The target is a bacterial dinitrogenase iron-molybdenum cofactor protein, possibly a single domain of it.

Target sequence: MKAAIATEGSRVAQHFGRCPHFTIVEIEGGSVISQERVVNPRAGPGSLPQFLKSQGIGLIICGGMGERAQVFFKQMGIDIILGVTGTIDEVVDNLTAGKLSGGKSLCPKGGGETVEPCDGKEER

Starting antibody Fv, with heavy (HC) and light (LC) chains each numbered sequentially: VH: EVQLVESGGGLVKPGGSLRLSCAASGYTYTYDLSHWVRQAPGKGLEWIGYIFLKSGDTHYNEKFKTRFTISVDKAKNSAYLQMNSLRAEDTAVYYCTRDSEFINYQVYWGQGTLVTVSS VL: DIQMTQSPSSLSASVGDRVTITCRASEDVSEDLAWYQQKPGKVPKLLIYDADLLQTGVPSRFSGTGSGTDYTLTISSLQPEDVATYFCQQIYSLSDTFGQGTKLEIK

Structure prediction before any mutation:
Amino acid sequence: MKAAIATEGSRVAQHFGRCPHFTIVEIEGGSVISQERVVNPRAGPGSLPQFLKSQGIGLIICGGMGERAQVFFKQMGIDIILGVTGTIDEVVDNLTAGKLSGGKSLCPKGGGETVEPCDGKEER
Amino acid sequence: EVQLVESGGGLVKPGGSLRLSCAASGYTYTYDLSHWVRQAPGKGLEWIGYIFLKSGDTHYNEKFKTRFTISVDKAKNSAYLQMNSLRAEDTAVYYCTRDSEFINYQVYWGQGTLVTVSS
Amino acid sequence: DIQMTQSPSSLSASVGDRVTITCRASEDVSEDLAWYQQKPGKVPKLLIYDADLLQTGVPSRFSGTGSGTDYTLTISSLQPEDVATYFCQQIYSLSDTFGQGTKLEIK
């Protein structure tokens, strides 16, 4: 299976669509078969969803993602793990060990300074 | 090329109902969202809701949720807006729109159909 | 619902001017933001998506910037055909929201 990890430097990016890079990991039988860092193709031919689909991505891993985007990727058959923090190495290790679990999307609440799960009126 | 054509607008009395249709032609992705947006004369754009063409799942602006229903007929490549209990403030041009490929923004717009709610 | 407030509500500028229109969201919309142009008597047209990406066929004098709650549409050198009402839209939440619009006129 292939996963795309929203990447900023050595860490998981807070927002999937605005991250500078993706780390694309292919895992078979609990082993990493390939791992590469690619530039997020925000500009240029094609779109981010089309790019992820062309790469055969079945799973997105990130800190946060807007509610409409979450529904859109679910309709495309792409699973999402939200609320993930830490280094890329930690996330890959947890993913291969079957220990990676998600939570609520991490985003600022109402313009506040605190980063917290995106609990809210329209977030479901 | 994708084309959207709205129909079914017209004059209706307050309290009445009206069903708008949006016929799409050209090739579109099965995961596209179909939206309805309205614009009262001289006013801004107001999003009504959308439907996923494949699953039939809908999401609405809370303002319209109890009176308006969006549906789809996949065989006809058409979307519909059922409007009930119409009021004078529902007078507007109604647009159907669709996202393009995987850009989650409304790229395709129909020409609009005018609904006038008046005694 | 996330409220989108545009400034100014209307403006007049001369051909060749640099024009700036702002959009403020009531909550962080994480650059899930678009700008639309509606010329008089026409349907809306997408200009900018994801806050700063130019839609195909849109002149390069249009640009978008911003993050969090504050976003800006810029026209670097106003042309006569840019007379229109401009709308921002967030798609971060399930309930999309348009700004109220900014009417741009030529002096």
């Amino acid at each position: 299976m292939k996963a795309a990890i929203a990447t900023e430097g050595s860490r998981v990016a807070q927002h999937f669509g605005r991250c500078p890079h993706f780390t694309i990991v292919e895992i078979e039988g609990g082993s990493v078969i390939s791992q590469e860092r690619v530039v997020n193709p925000r500009a240029g031919p094609g779109s981010l969803p089309q790019f992820l689909k062309s790469q055969g991505i079945g799973l997105i891993i990130c800190g946060g993602m807007g509610e409409r985007a979450q529904v859109f990727f679910k309709q495309m058959g792409i699973d999402i793990i939200l609320g993930v923090t830490g280094t890329i190495d930690e996330v890959v290790d947890n993913l291969t060990a079957g220990k990676l679990s998600g939570g609520k999307s991490l985003c600022p609440k109402g313009g506040g300074e605190t980063v917290e799960p995106c609990d809210g009126k329209e977030e479901r | 090329e994708v084309q959207l054509v709205e129909s079914g607008g017209g004059l209706v009395k307050p309290g009445g109902s009206l069903r708008l249709s949006c016929a799409a032609s050209g090739y579109t992705y099965t995961y596209d969202l179909s939206h309805w947006v309205r614009q009262a004369p001289g006013k801004g754009l107001e999003w009504i809701g959308y439907i996923f063409l494949k699953s039939g799942d809908t999401h609405y602006n809370e303002k319209f949720k109890t009176r308006f229903t969006i549906s789809v007929d996949k065989a006809k490549n058409s979307a519909y807006l059922q409007m009930n209990s119409l009021r004078a403030e529902d007078t507007a041009v109604y647009y159907c729109t669709r996202d393009s490929e995987f850009i989650n923004y409304q790229v395709y717009w129909g020409q609009g159909t005018l609904v006038t709610v008046s005694s | 619902d996330i409220q989108m407030t545009q400034s100014p509500s209307s403006l007049s500028a001369s051909v060749g001017d640099r024009v700036t229109i702002t959009c403020r969201a009531s909550e962080d919309v994480s650059e899930d933001l678009a700008w639309y142009q509606q010329k008089p008597g026409k349907v809306p047209k997408l200009l900018i998506y994801d806050a700063d990406l130019l839609q195909t066929g849109v002149p390069s004098r249009f640009s978008g910037t911003g993050s969090g709650t504050d976003y800006t549409l810029t026209i670097s050198s106003l042309q006569p055909e840019d007379v229109a009402t401009y709308f921002c839209q967030q798609i971060y939440s399930l309930s999309d929201t348009f700004g109220q619009g900014t009417k741009l006129e030529i002096k």

All structures and binding effects described here come from computation, not from experiment.

## Candidate 1: HC positions 33 and 52

The first candidate changes HC leucine 33 to methionine and HC phenylalanine 52 to arginine. Leu33 only grazes the target's Arg68, while Phe52 rests against Val71, Phe72 and Gln75 on a target helix. The pair is predicted to bind far worse, and the starting sequence remains the working design. No reliable binding arrangement emerges. A charged arginine may be a poor partner for this largely nonpolar patch, although the methionine could also contribute.

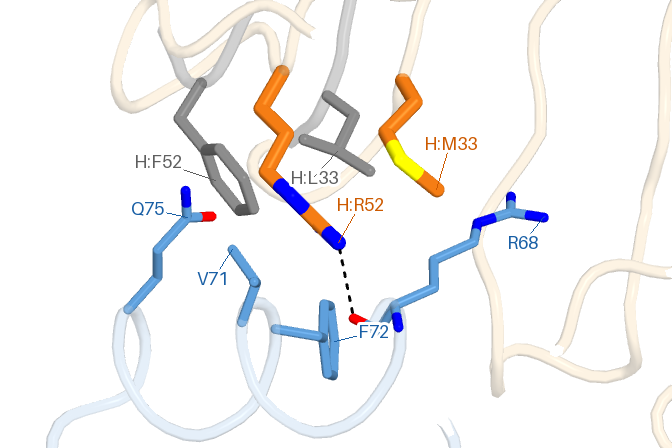
HC Leu33 to methionine and Phe52 to arginine near target Arg68, Val71, Phe72 and Gln75, with old side chains gray, new ones orange and target residues blue. Dashes in these pictures mark polar contacts in a single prediction; the text follows the consensus of the predictions, so the two can differ.

## Candidate 2: LC position 32

LC Asp32 makes marginal contact with the target's Gly66. Changing aspartate 32 to glycine is expected to hurt, and the substitution is dropped. The complex cannot be modelled with confidence, and so faint an original contact explains little. Glycine may loosen the first LC binding loop.

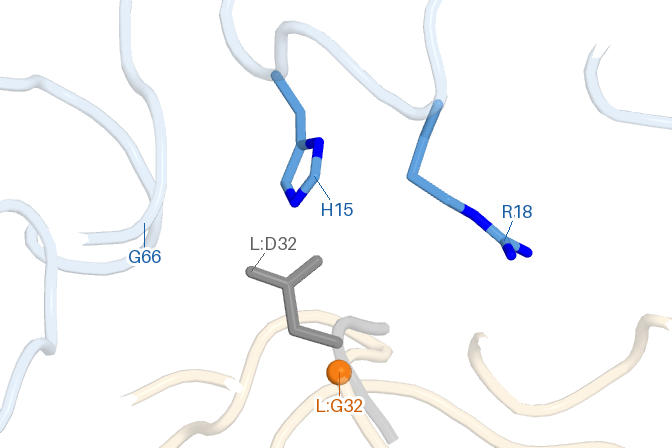
LC Asp32 to glycine, with target His15, Arg18 and Gly66.

## Candidate 3: LC positions 92 and 94

Here LC tyrosine 92 and LC leucine 94 both become phenylalanine. Tyr92 lies against target Met65 and Gly66 and forms backbone-to-backbone hydrogen bonds with Glu67 and Arg68; Leu94 touches Glu67 and Val71. Predicted binding is worse, so neither is kept. Phe94 retains its neighbors and adds a backbone hydrogen bond to Glu67. Phe92 reaches target Cys107 and Cys118 but loses Met65 and the bond to Arg68. Those losses may outweigh the gains, though the substitutions cannot be judged separately.

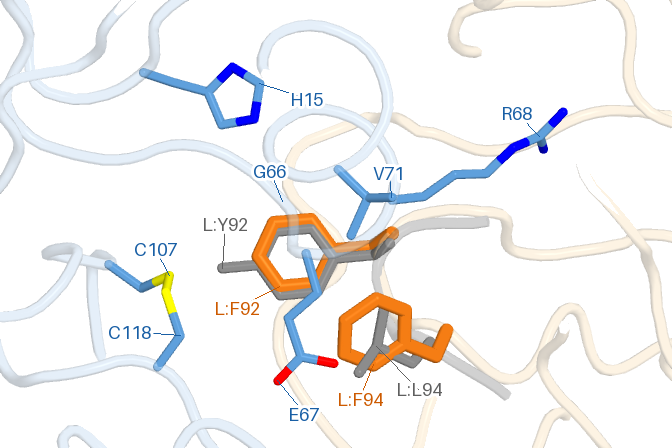
LC Tyr92 and Leu94 to phenylalanine, with target residues including Gly66, Glu67, Arg68 and Val71.

## Candidate 4: HC positions 52 and 102

This candidate takes HC phenylalanine 52 to histidine and HC phenylalanine 102 to leucine. The former ring covers target Val71, Phe72 and Gln75, and the latter meets Pro49, Gln50 and Met76. Together the substitutions are expected to hurt greatly, and both are discarded. The modelled antibody finds no dependable placement. Making one contact more polar and the other smaller plausibly weakens its hold on the target helices, but the share of each is unknown.

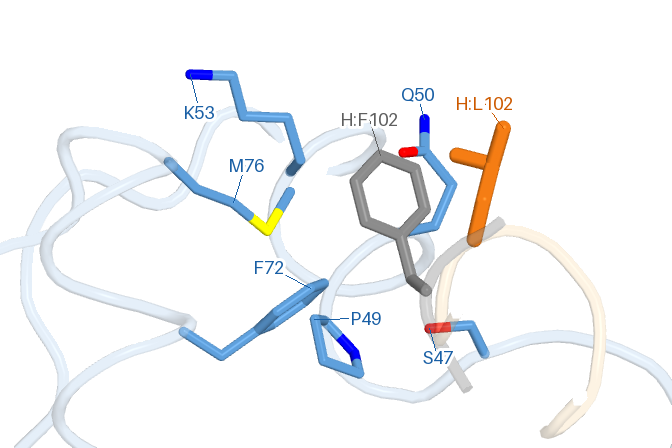
HC Phe102 to leucine, with target residues including Pro49, Gln50 and Met76.

## Candidate 5: LC position 93

LC serine 93, which just brushes target Glu67 and Arg68, is changed to lysine. The candidate is predicted to bind worse and is set aside. Lys93 does lie against Glu67 and form a salt bridge with it, but neighboring LC Tyr92 loses its backbone hydrogen bond to Arg68. An exposed charge pair may be poor compensation for disturbed backbone pairing.

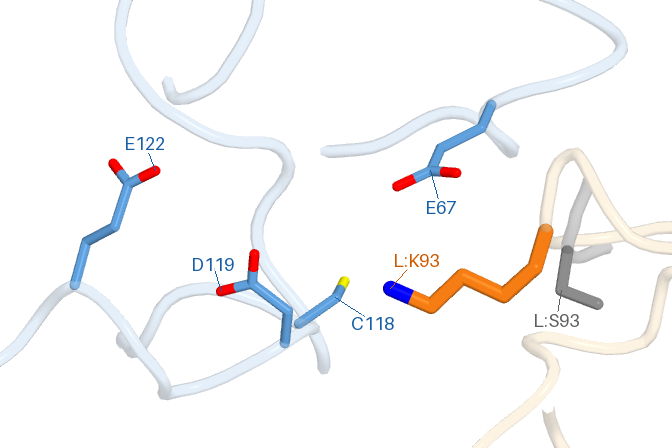
LC Ser93 to lysine, with target Glu67, Cys118, Asp119 and Glu122.

## Candidate 6: LC position 92

LC tyrosine 92 to arginine replaces the ring that contacts target Met65 and Gly66, at a residue whose backbone bonds to Glu67 and Arg68. This is expected to hurt, and tyrosine stays. Arg92 keeps Gly66 and the bond to Glu67 but gives up Met65 and the bond to Arg68, as phenylalanine did. The tyrosine side chain may help hold this loop in register with the target backbone.

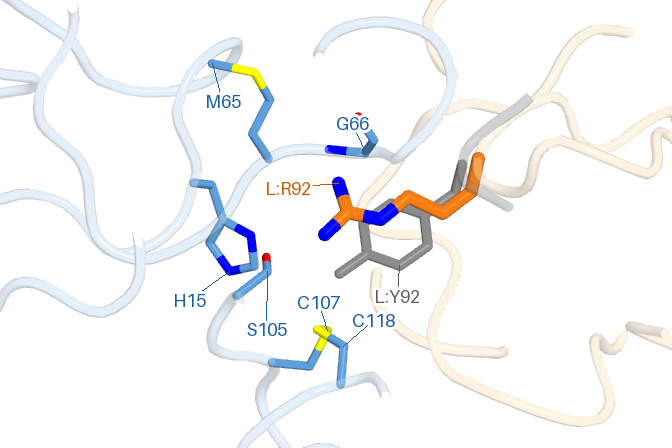
LC Tyr92 to arginine, with target residues including His15, Met65 and Gly66.

## Candidate 7: LC position 96

LC Asp96 sits against the target's Arg68 and forms a salt bridge with it. With aspartate 96 changed to tryptophan, the antibody is predicted to bind worse, and the working design stands. Trp96 hardly reaches Arg68, and the antibody settles in a different position. The likely cause is that a bulky neutral ring displaces a small side chain that balanced the arginine's charge.

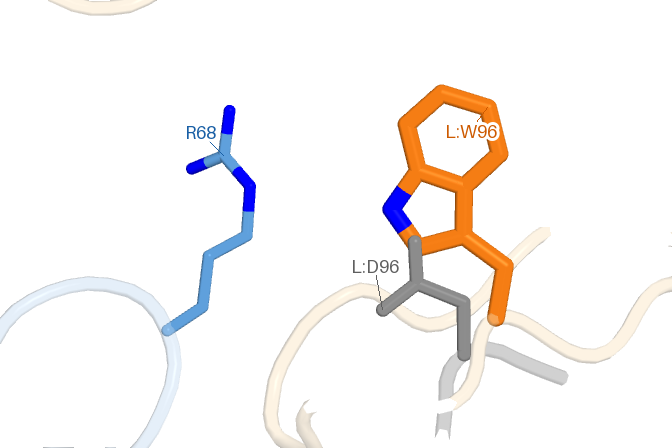
LC Asp96 to tryptophan, with target Arg68.

## Candidate 8: HC position 57 and LC position 30

The substitutions are HC aspartate 57 to glutamate and LC serine 30 to aspartate. Asp57 hydrogen-bonds to target Gln75, and Ser30 touches target His15. The combination is predicted to bind better and becomes the working design. Asp30 keeps the His15 contact and adds a hydrogen bond to it. Glu57 only skims Val71, and both it and HC Ser55 lose their hydrogen bonds to Gln75. An acid should suit the target loop carrying His15 and Arg18, but neither substitution is tested alone, so the credit belongs to the pair.

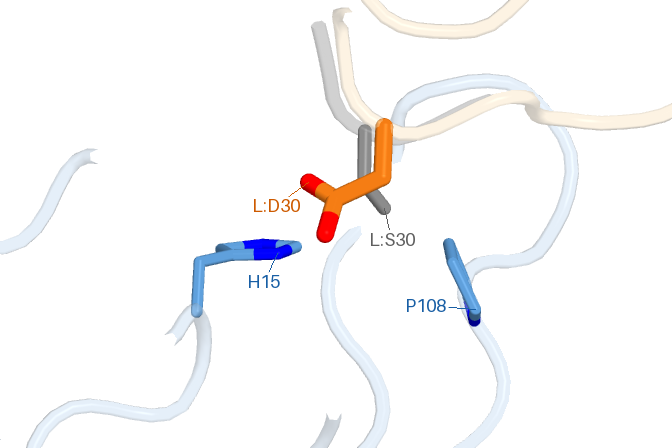
LC Ser30 to aspartate, with target His15 and Pro108.

## Candidate 9: HC position 105 and LC position 91

HC tyrosine 105, which leans on target Ser47, becomes asparagine, while LC isoleucine 91, next to target Arg68, becomes tyrosine. These changes are expected to hurt and are not carried forward. Tyr91 still meets Arg68 and HC Ser55 regains its bond to Gln75, but Asn105 has no lasting contact with the target. The shorter side chain may fail to span the gap, or the larger one at LC 91 may crowd the site.

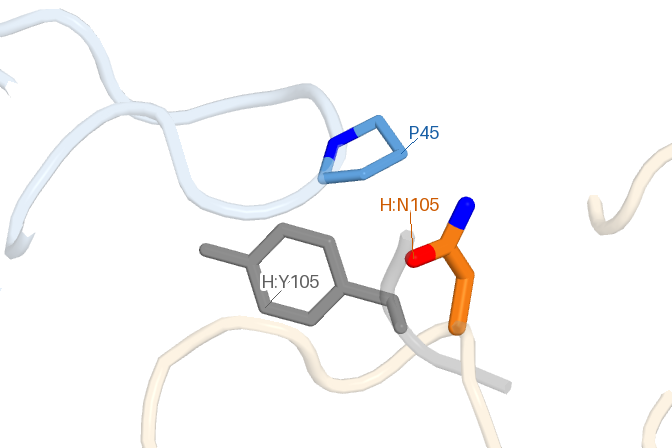
HC Tyr105 to asparagine near target Pro45, with the earlier binder superimposed on the new pose.

## Candidate 10: HC position 52

HC phenylalanine 52 to leucine alters the residue facing target Val71, Phe72 and Gln75. The substitution is expected to help, and it joins the working design. Leu52 keeps Val71 and Gln75 while letting go of Phe72, so added contact at this position does not explain the gain. A compact nonpolar side chain may let the loop sit more comfortably against the helix. That reading also fits the poor predictions for the pairs containing arginine or histidine here.

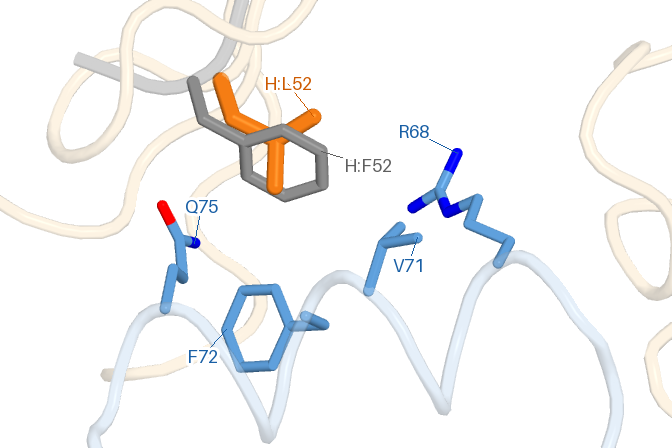
HC Phe52 to leucine, with target Arg68, Val71, Phe72 and Gln75.

## Candidate 11: LC positions 53 and 94

This candidate combines LC leucine 53 to asparagine with LC leucine 94 to arginine. Leu53 rests on target Arg42 and Ala43, and Leu94 on Glu67 and Val71. Binding is predicted to be worse, and both leucines are retained. Asn53 makes only glancing contact with Arg42 and Gly44, while Arg94 touches Glu67 without a salt bridge and loses Val71. Both changes appear to surrender nonpolar contact for little polar return.

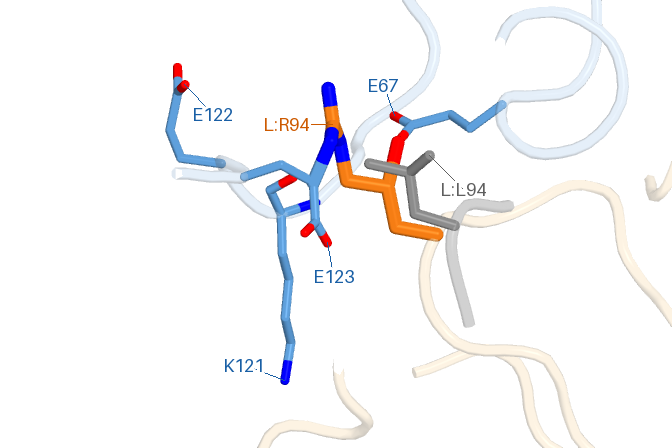
LC Leu94 to arginine near target Glu67, Lys121, Glu122 and Glu123, with the earlier binder overlaid on the new pose.

## Candidate 12: HC position 33 and LC position 91

HC leucine 33 changes to glutamate and LC isoleucine 91 to threonine. In the working design Leu33 contacts target Arg68 and Phe72, and Ile91 also flanks Arg68. Predicted binding is about the same, so the pair is not adopted. Glu33 forms a salt bridge with Arg68, and LC Asp52 gains one with target Arg18. However, Glu33 loses Phe72, Thr91 scarcely meets Arg68, and HC Leu52 leaves Val71. The electrostatic gains and packing losses may roughly cancel.

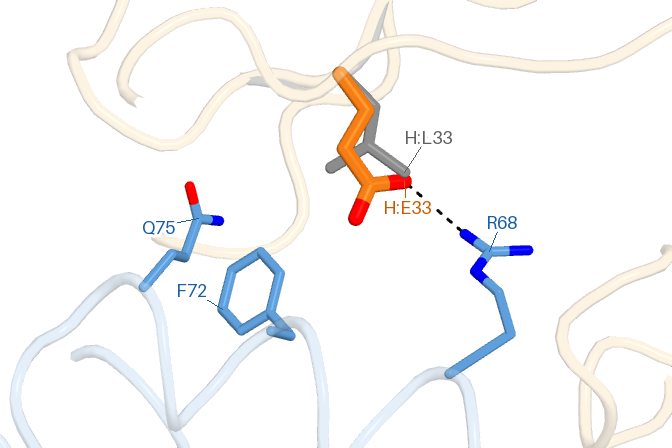
HC Leu33 to glutamate, with target Arg68, Phe72 and Gln75.

## Candidate 13: LC position 91

LC isoleucine 91 to threonine is now made alone, again beside target Arg68. It is expected to make little difference, and isoleucine remains. Thr91 stays against Arg68, LC Asp96 gains close contact with that arginine, and HC Lys54 adds a backbone hydrogen bond to target Gln75. Threonine shares isoleucine's branched shape, which may be enough here.

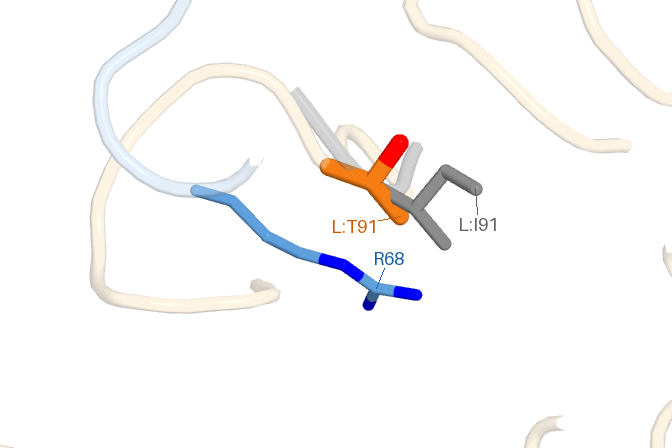
LC Ile91 to threonine, with target Arg68.

## Candidate 14: HC position 102 and LC position 94

HC phenylalanine 102 to glutamine is paired with LC leucine 94 to threonine. Phe102 now nestles among target Pro49, Gln50, Lys53 and Met76, with a backbone hydrogen bond to Ser47; Leu94 meets Glu67 and Val71. The candidate is predicted to bind far worse and is abandoned. Gln102 holds no persistent contact, Thr94 keeps only Glu67, and the antibody moves on the target. Removing nonpolar surface from both chains probably undermines its seating.

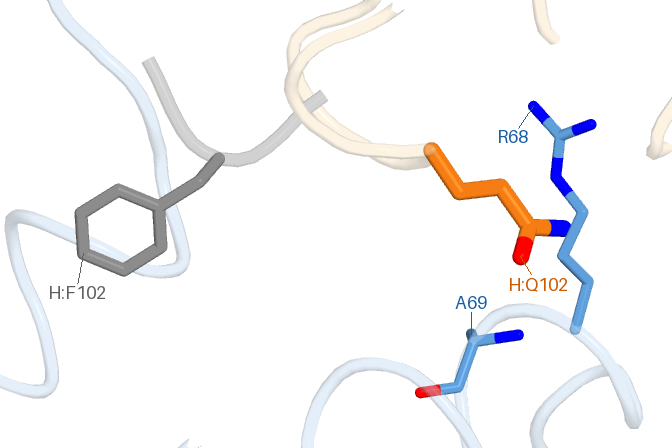
HC Phe102 to glutamine near target Arg68 and Ala69, with the earlier binder superimposed on the new pose.

## Candidate 15: HC position 102

HC phenylalanine 102 to glutamine, on its own, replaces the ring lying among target Pro49, Gln50, Lys53 and Met76. It is expected to hurt severely, and the working design is unchanged. Gln102 retains only a faint contact with Ser47, and HC Tyr50 loses touch with target Arg68. This substitution is therefore enough to produce a large predicted loss. The ring seems to be an anchor that a flexible polar amide cannot replace.

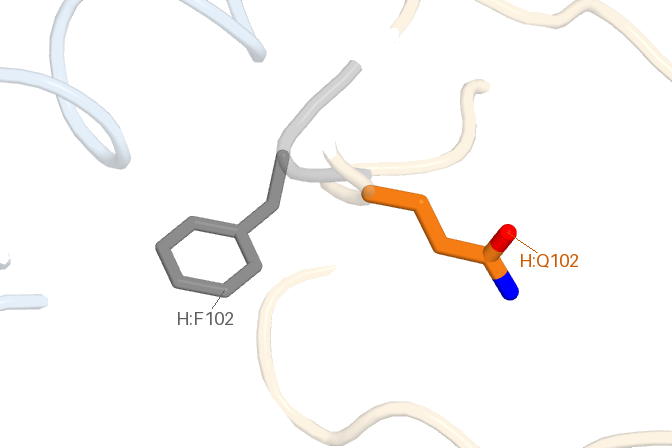
HC Phe102 to glutamine, with the earlier binder overlaid on the new pose and no target residue near enough to draw.

## Candidate 16: HC position 33

HC leucine 33 to glutamate is also examined singly, removing the leucine that touches target Arg68 and Phe72. The result is predicted to bind worse and is not kept. Glu33 again forms a salt bridge with Arg68, but HC Phe102 leaves Pro49, Gln50 and Lys53 for Arg68, Ala69 and Phe72. Displacing this anchor may cost more than the bridge supplies. Since the same glutamate is roughly neutral alongside LC Thr91, its effect appears to depend on its neighbors.

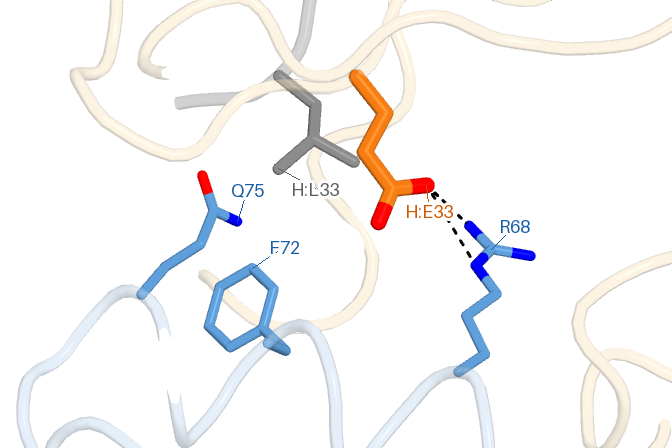
HC Leu33 to glutamate as a single substitution, with target Arg68, Phe72 and Gln75.

## Candidate 17: LC position 31

LC Glu31 lies along target Arg18 and forms a salt bridge with it. Shortening glutamate 31 to aspartate leaves predicted binding essentially unchanged, and glutamate is retained. Asp31 preserves both interactions, suggesting that charge matters more than length here.

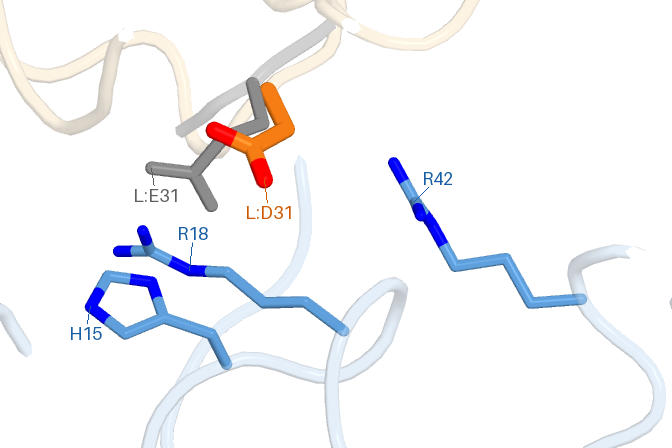
LC Glu31 to aspartate, with target His15, Arg18 and Arg42.

## The resulting design

The best design is candidate 10, carrying HC phenylalanine 52 to leucine, HC aspartate 57 to glutamate and LC serine 30 to aspartate. It is predicted to bind far better than the starting antibody, with moderate confidence in the modelled interface.

Final sequence: VH: EVQLVESGGGLVKPGGSLRLSCAASGYTYTYDLSHWVRQAPGKGLEWIGYILLKSGETHYNEKFKTRFTISVDKAKNSAYLQMNSLRAEDTAVYYCTRDSEFINYQVYWGQGTLVTVSS VL: DIQMTQSPSSLSASVGDRVTITCRASEDVDEDLAWYQQKPGKVPKLLIYDADLLQTGVPSRFSGTGSGTDYTLTISSLQPEDVATYFCQQIYSLSDTFGQGTKLEIK

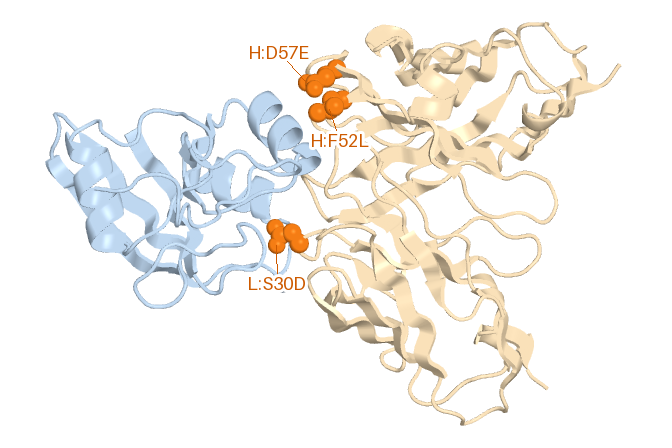
The whole final complex, with the target pale blue, the binder pale orange and side chains that differ from the start as orange spheres.

## What the target asks of a binder

The predictions favor nonpolar side chains against the target's helices. HC Phe102 is the clearest case, with its ring against Pro49, Gln50, Lys53 and Met76. At HC 52, leucine is preferred to phenylalanine over Val71 and Gln75, and HC Leu33 covers Arg68 and Phe72. Paired substitutions give weaker support for keeping HC Tyr105, LC Leu53 and LC Leu94.

The target's arginines are met by acids. Arg68 pairs with HC Asp99, HC Glu101 and LC Asp96, Arg42 with LC Asp52, and Arg18 with LC Glu31 and Asp30, the latter also bonding to His15. Either acid serves at LC 31, and either isoleucine or threonine at LC 91. Tyrosine is favored at LC 92, where the backbone pairs with target Glu67 and Arg68.

The predictions argue against glutamine at HC 102, tryptophan at LC 96, arginine at LC 92 and glycine at LC 32. They also discourage adding a salt bridge, as with LC Lys93 or HC Glu33 alone, when it comes at the expense of the backbone pairing or the seating of HC Phe102.